Interviewer: The target is a putative transposase helix-turn-helix domain-containing protein from Cyanophyceae: MQSIKTKLKVNNYQKTILAKHAGVARHAYNWGLATCIKEYEETKKRPSAITLHKRLVAEVKSVNPWYYEVSKCAPQQALRDLERAFKNFLTIPSRGFPKFKKKVEKTIFI

The starting binder is a nanobody, numbered sequentially: EVQLVESGGGLVQPGGSLRLSCAASGFRFRYFFTYWVRQAPGKGLEWVSEISLLSGKIKYPDSVKGRFTISRDNAKNTLYLQMNSLRPEDTAVYYCAKDSFGYEPSSFLYRGQGTLVTVSS

Co-folded model of the target and the binder:
């Protein structure tokens, strides 16, 4: 009984932290993609990766305090993944335009 | 593979109208600026119209403004050009085109095979 509760409590904490990181990464990735699409619609230009990172801090993290509940690496890596997705789209014929990410539900087994 | 297939060209009298269509496949059409360009016999390519991915920005050169209307249907992956009050100087092969999501300034990175429009009495 005690080992089951201890294992479940630690496991639930780990699941909560992983879910928060995944949520921030997904949000940052999708925000970055939407921002690129909006800038392209307005100006015919895609914002630079540097500009996109600066705007994330100024416009997203400043009004979404739950971003600070995870490692700063999560949103940074999400924007690096987006940059890679655009580079692949532009340089690899078989790679399509980047897609918005959806929430992935996982089965929990205890 | 990226494909742009123009249709709707033909012979029409001055003052007449035609509607050109461009069927797009092999790429995510809805995320690109798209264009109509034309090439008259013995001349270079001329930009005719431009439309943004959400249709919020539409541009025409003075030579066709007020006579031509570009539109797009992102659900059908199709670009259109309604040409009214046609003149003999509008005689050309008409091409649809897309750019590379703002990576190059040229709107002619990829274009179809074209459709011939002849305006003659």
């Amino acid at each position: 009984m005690q080992s089951i509760k201890t294992k479940l409590k630690v496991n639930n904490y780990q699941k909560t932290i992983l879910a928060k990181h995944a949520g921030v990464a997904r949000h940052a990735y999708n925000w970055g993609l939407a921002t690129c699409i909006k800038e392209y619609e307005e100006t015919k230009k895609r914002p630079s990766a540097i500009t996109l990172h600066k705007r994330l801090v100024a416009e997203v993290k400043s009004v979404n305090p739950w971003y600070y509940e995870v490692s700063k690496c999560a949103p940074q890596q999400a924007l690096r993944d987006l940059e890679r997705a655009f580079k692949n789209f532009l340089t690899i014929p078989s790679r399509g335009f980047p897609k918005f990410k959806k929430k992935v539900e996982k089965t929990i087994f205890i | 593979e990226v494909q742009l297939v123009e249709s709707g060209g033909g012979l029409v009298q001055p003052g007449g109208s035609l509607r050109l269509s461009c069927a797009a496949s092999g790429f995510r059409f809805r995320y690109f600026f798209t264009y109509w360009v034309r090439q008259a016999p013995g001349k270079g390519l001329e930009w005719v119209s431009e439309i943004s991915l959400l249709s919020g920005k539409i541009k025409y050169p003075d030579s066709v403004k007020g006579r031509f209307t570009i539109s797009r249907d992102n659900a059908k992956n199709t670009l259109y050009l309604q040409m009214n009050s046609l003149r003999p100087e509008d005689t050309a092969v008409y091409y649809c085109a897309k750019d590379s999501f703002g990576y190059e300034p040229s709107s002619f990175l990829y274009r179809g095979q074209g459709t011939l429009v002849t305006v003659s009495s």

Designer: All structures and binding changes here are computed predictions, not lab measurements.

Interviewer: Could the binder substitution G102->D, in CDR3, strengthen binding?

Designer: No, it likely weakens it, so G102 stays. Glycine only grazes target Y40 and K44, while aspartate gains a salt bridge and a backbone hydrogen bond with target R46. Binder P105 reaches target K45, but binder Y103 loses target L90, which may outweigh the gains.

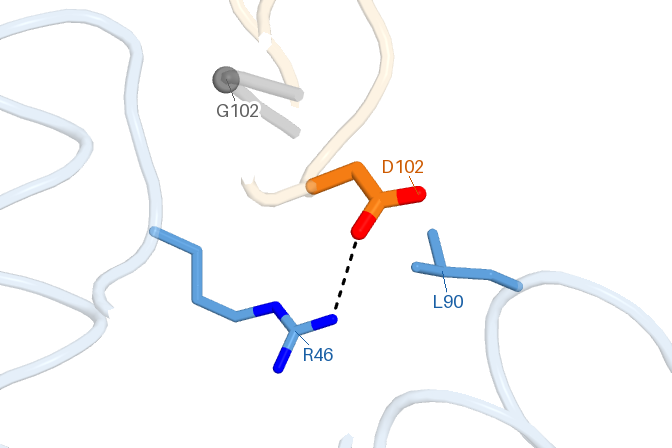
G102->D near target R46 and L90, with the old binder overlaid on the new pose (old side chain gray, new orange, target blue). Throughout, dashed lines are the polar contacts of just the one model drawn; the text follows the consensus of the predictions, so the two can differ.

Interviewer: How does predicted affinity change with R28->M, in CDR1?

Designer: It holds about steady, and R28 stays. Both side chains rest against target F97, suggesting that this contact needs no positive charge.

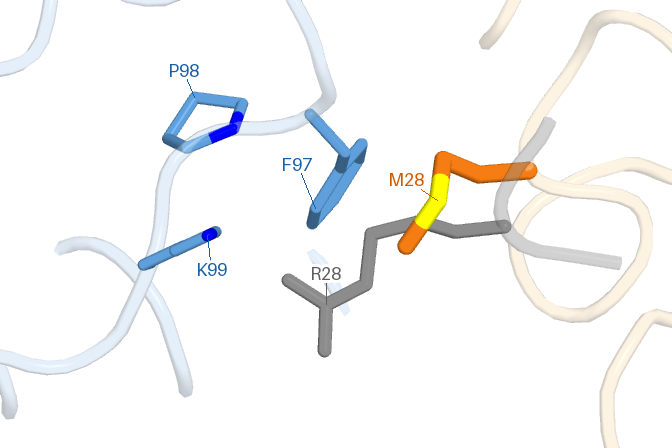
R28->M beside target F97, P98 and K99.

Interviewer: Is R28->Y with F33->P expected to keep, gain or lose binding?

Designer: Likely to lose it, with no reliable placement on the target. Binder R28 touches target F97, while binder F33 lies against target Y40, E41 and K44 and hydrogen-bonds to Y40 through its backbone. Proline lacks both the aromatic ring and a backbone NH, a plausible cause, though the tyrosine may contribute.

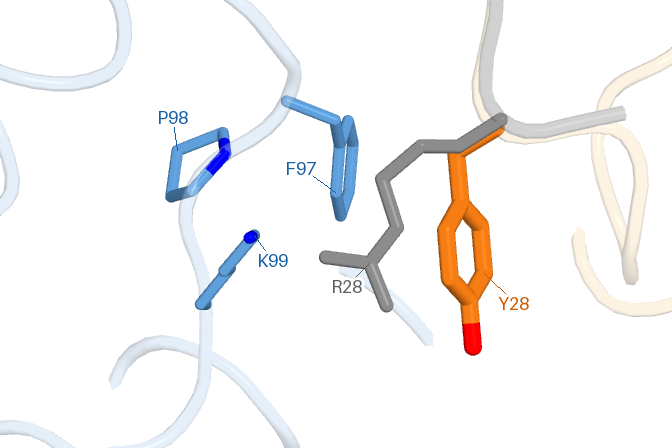
R28->Y overlaid on the earlier pose, near target F97, P98 and K99.

Interviewer: Could G56->F in CDR2 with D99->A in CDR3 boost binding?

Designer: No, predicted binding drops sharply, and the new contacts are uncertain. Binder G56 hydrogen-bonds through its backbone to target E41, and binder D99 bonds to target Y40. Alanine cannot replace that carboxylate, and phenylalanine may crowd CDR2.

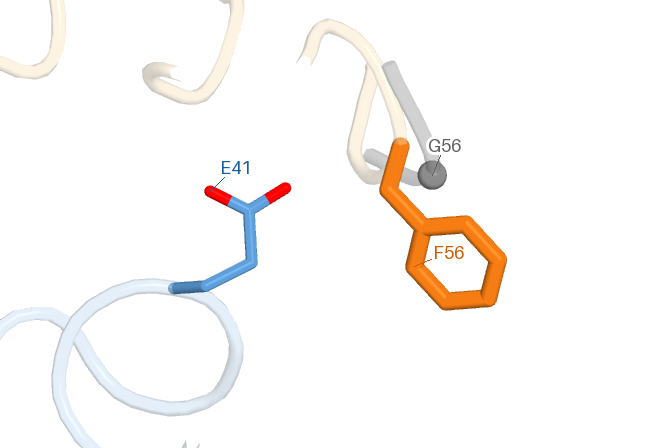
G56->F beside target E41.

Interviewer: Describe the predicted effect of F32->W with E50->R.

Designer: Predicted affinity falls steeply, leaving no trustworthy pose. Binder F32 meets target F89, and binder E50 forms a salt bridge with target K44. Arginine would put like charges together, and tryptophan may be too bulky, but their effects cannot be separated.

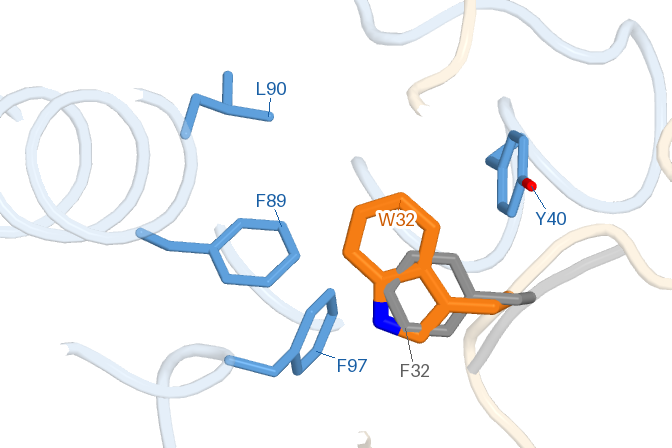
F32->W overlaid on the earlier pose, among target Y40, F89, L90 and F97.

Interviewer: Should G102->R keep, gain or lose binding?

Designer: It likely loses a great deal, and its placement is unclear. A long, positive side chain may fit poorly where glycine skims target Y40 and K44. Since aspartate also does worse, this position may favor glycine's small size or flexibility.

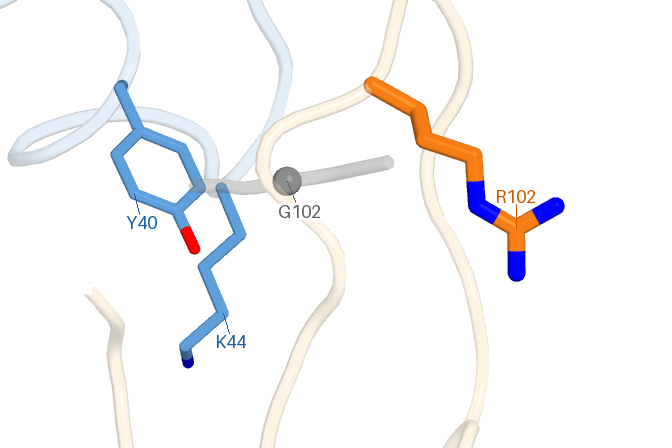
G102->R near target Y40 and K44.

Interviewer: Could F32->Q alone improve binding?

Designer: No, it likely reduces it. No dependable pose emerges, but polar glutamine is presumably a poorer partner than phenylalanine for the ring of target F89.

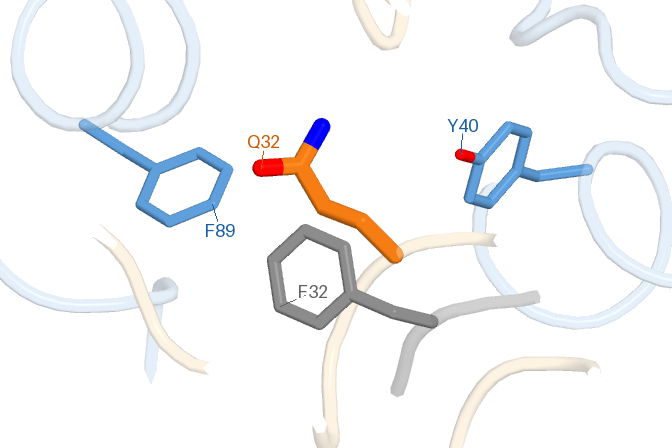
F32->Q near target Y40 and F89.

Interviewer: What happens with L54->W and Y103->I?

Designer: Predicted affinity falls, so the starting sequence remains the best design so far. Binder L54 touches target E41 and bonds to it through the backbone, while binder Y103 leans on target R46 and L90. The new arrangement is uncertain: isoleucine may lack the reach, or tryptophan may crowd its loop.

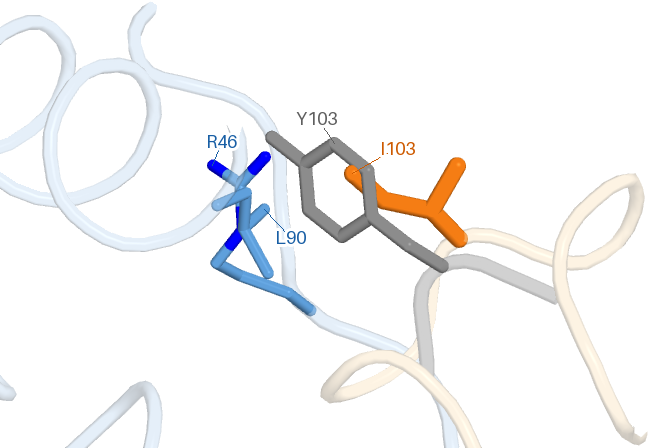
Y103->I beside target R46 and L90.

Interviewer: Is G56->N expected to keep, gain or lose binding?

Designer: Likely to gain, and it is carried forward. Glycine's backbone hydrogen bond to target E41 gives way to one from the asparagine side chain. An amide is a good donor to a carboxylate, which may explain the gain.

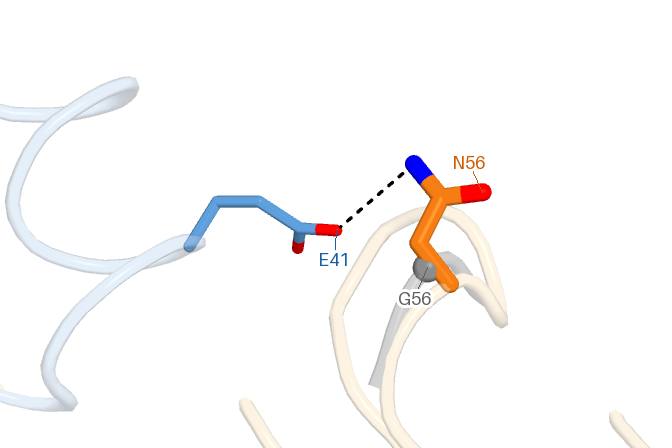
G56->N beside target E41.

Interviewer: Could L53->F, in CDR2, boost binding?

Designer: No, it likely cuts binding severely, and L53 stays at this step. Leucine nestles against target Y40 and E41, with a backbone hydrogen bond to E41. The variant cannot be placed reliably; perhaps these surroundings do not accommodate the larger ring.

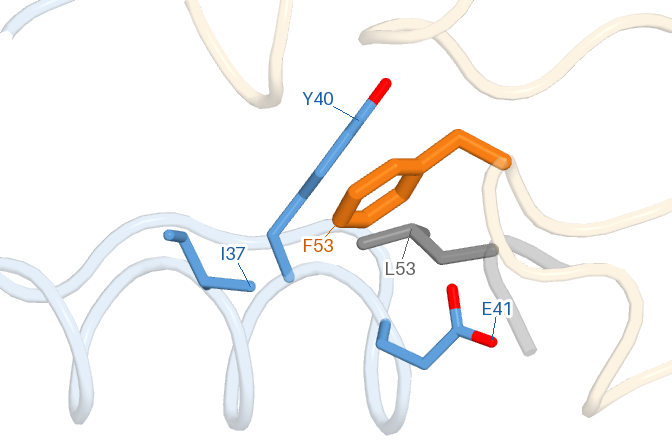
L53->F near target I37, Y40 and E41.

Interviewer: How does predicted affinity respond to F33->L with E50->D?

Designer: It falls sharply, with no credible pose. Leucine offers less surface than phenylalanine to target Y40, E41 and K44, and aspartate may be too short to keep the salt bridge with target K44. Either could be responsible, although both preserve charge.

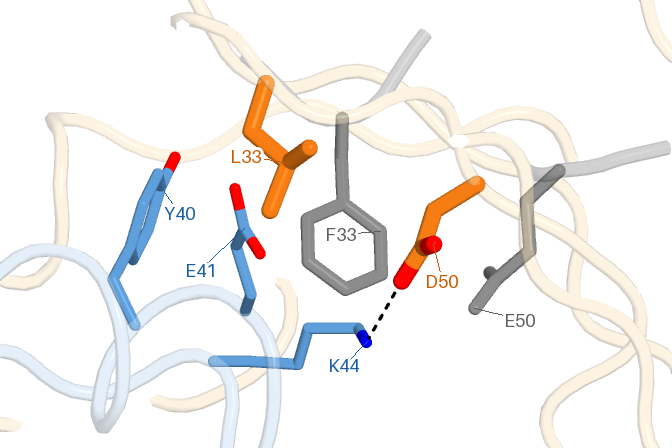
F33->L and E50->D near target Y40, E41 and K44.

Interviewer: Would L54->M with N56->G keep, gain or lose binding?

Designer: Likely keep it, so the best design so far retains L54 and N56. Methionine preserves leucine's packing and backbone bond with target E41, while glycine only brushes that residue. Methionine may offset the loss of asparagine's bond, but the contacts don't show how.

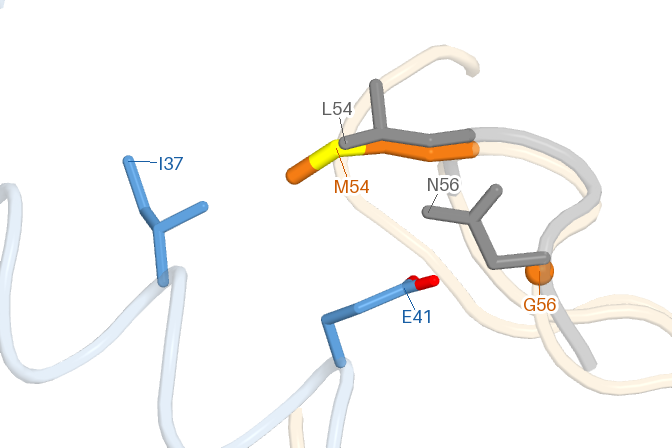
L54->M and N56->G near target I37 and E41.

Interviewer: Could Y31->W with Y103->N strengthen binding?

Designer: No, it likely weakens it. Tryptophan keeps tyrosine's contacts with target I37 and F97. In the best design so far, Y103 hydrogen-bonds to target R46 and lies against R46, F86 and L90; asparagine keeps only the bond and the L90 contact. Binder F101 also loses target C36 and I37, so thinner packing may be the cause.

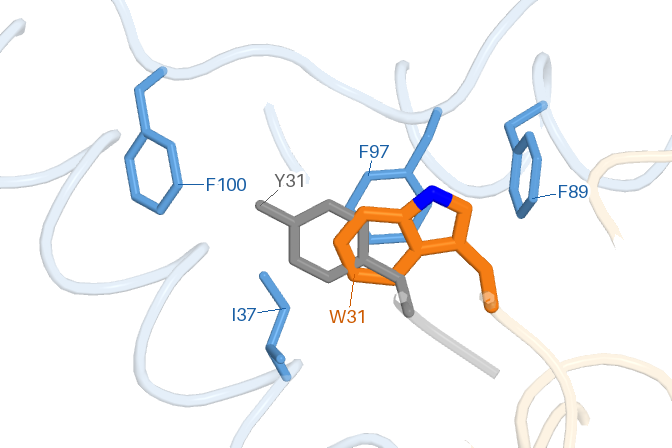
Y31->W among target I37, F89, F97 and F100.

Interviewer: Describe the predicted change from L54->R with F101->V.

Designer: Predicted affinity plunges, and the pose is unresolved. Binder F101 spans target C36, I37, Y40, R46, F86 and F97, a largely hydrophobic patch that valine is probably too short to fill. Arginine replacing leucine beside target E41 could also contribute, despite its complementary charge.

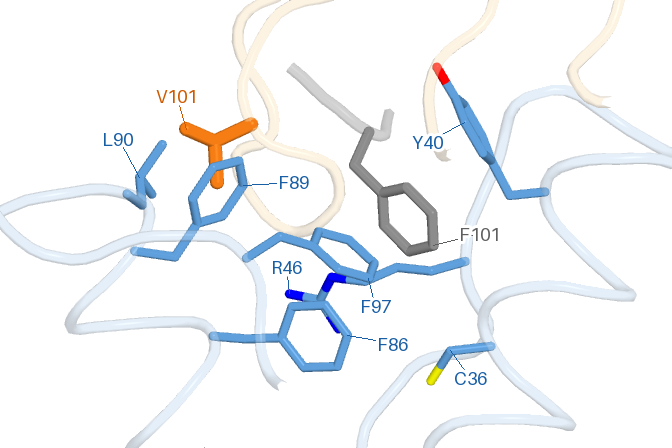
F101->V overlaid on the earlier pose, among target residues including Y40, R46, F86 and F97.

Interviewer: Is L53->F with F101->M expected to keep, gain or lose binding?

Designer: Likely to gain, and both join N56. Methionine keeps target Y40, R46 and F86, trades C36, I37 and F97 for F89 and L90, and adds a backbone hydrogen bond to R46. Binder F53 still touches target Y40 and E41, without leucine's backbone bond. Binder R28 and Y31 gain target F89, and binder F32 gains target L90, while binder Y31 and Y103 lose target I37 and L90, respectively.

Since L53->F alone does far worse, flexible methionine may let the loops settle in a way that accommodates the ring. Its effect alone is unknown.

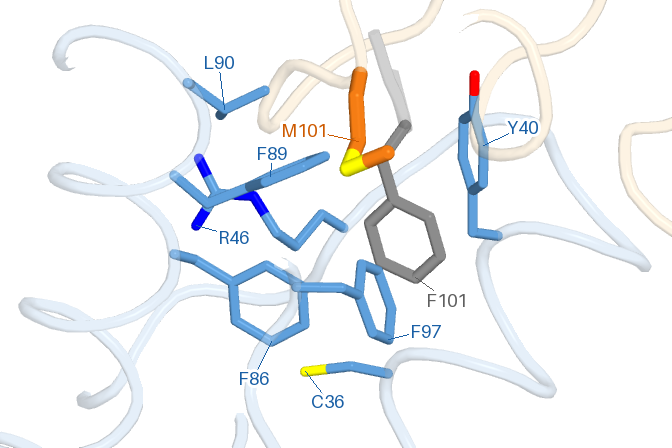
F101->M among target residues including Y40, R46, F86, F89 and L90.

Interviewer: Could F33->Y with S55->Y boost binding?

Designer: Yes, it likely does, and both are kept. Binder Y33 retains phenylalanine's contacts and adds a hydrogen bond from its hydroxyl to the backbone of target E41. Where binder S55 hardly reaches that glutamate, Y55 rests against it and bonds through its own backbone. Binder F53 gains a backbone bond there too, and binder Y103 reaches target E83, while binder E50 and K57 lose packing against target K44 and E42, respectively. Enclosing target E41 more fully may explain the gain, though neither substitution can be credited alone.

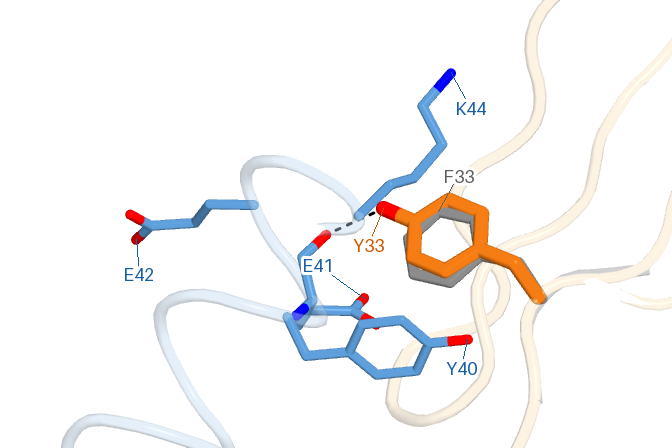
F33->Y near target Y40, E41, E42 and K44.

Interviewer: Which design is best overall?

Designer: The one carrying F33->Y, L53->F, S55->Y, G56->N and F101->M, which has a confidently modelled interface and far better predicted binding than the start: EVQLVESGGGLVQPGGSLRLSCAASGFRFRYFYTYWVRQAPGKGLEWVSEISFLYNKIKYPDSVKGRFTISRDNAKNTLYLQMNSLRPEDTAVYYCAKDSMGYEPSSFLYRGQGTLVTVSS

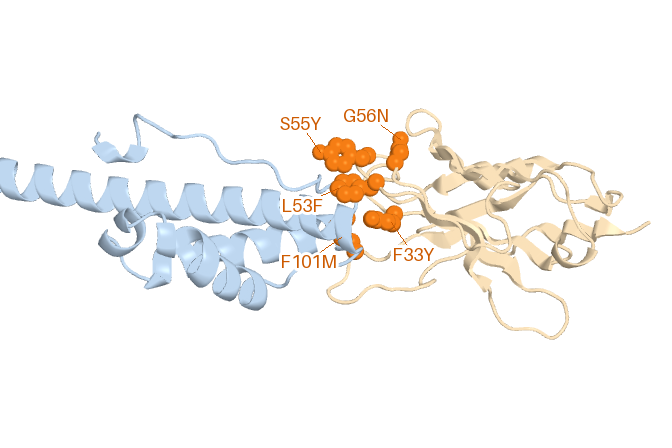
The final complex, with the target pale blue, the binder pale orange and the changed side chains as orange spheres.

Interviewer: What does this target want from a binder?

Designer: The predictions favor surrounding target E41 with hydrogen bonds and close packing, from binder Y33, S52, K57 and residues 53 to 55, whose backbones supply bonds. Binder N56 helps when introduced, though it has no clear contact in the final complex. Acidic side chains seem suited to binder 50, opposite target K44, and binder 99, opposite target Y40.

For the hydrophobic patch of target F86, F89, L90 and F97, they favor aromatics at binder 31 and 32 and a long nonpolar side chain at 101, particularly methionine paired with F53. Binder G102 and Y103 suit the area around target R46, and binder 28 tolerates methionine.

They disfavor charge at binder 102, glutamine at 32, and F53 alongside F101. More tentatively, because these substitutions come in pairs, they disfavor smaller side chains at binder 33, 99, 101 and 103, and shortening E50 or reversing its charge.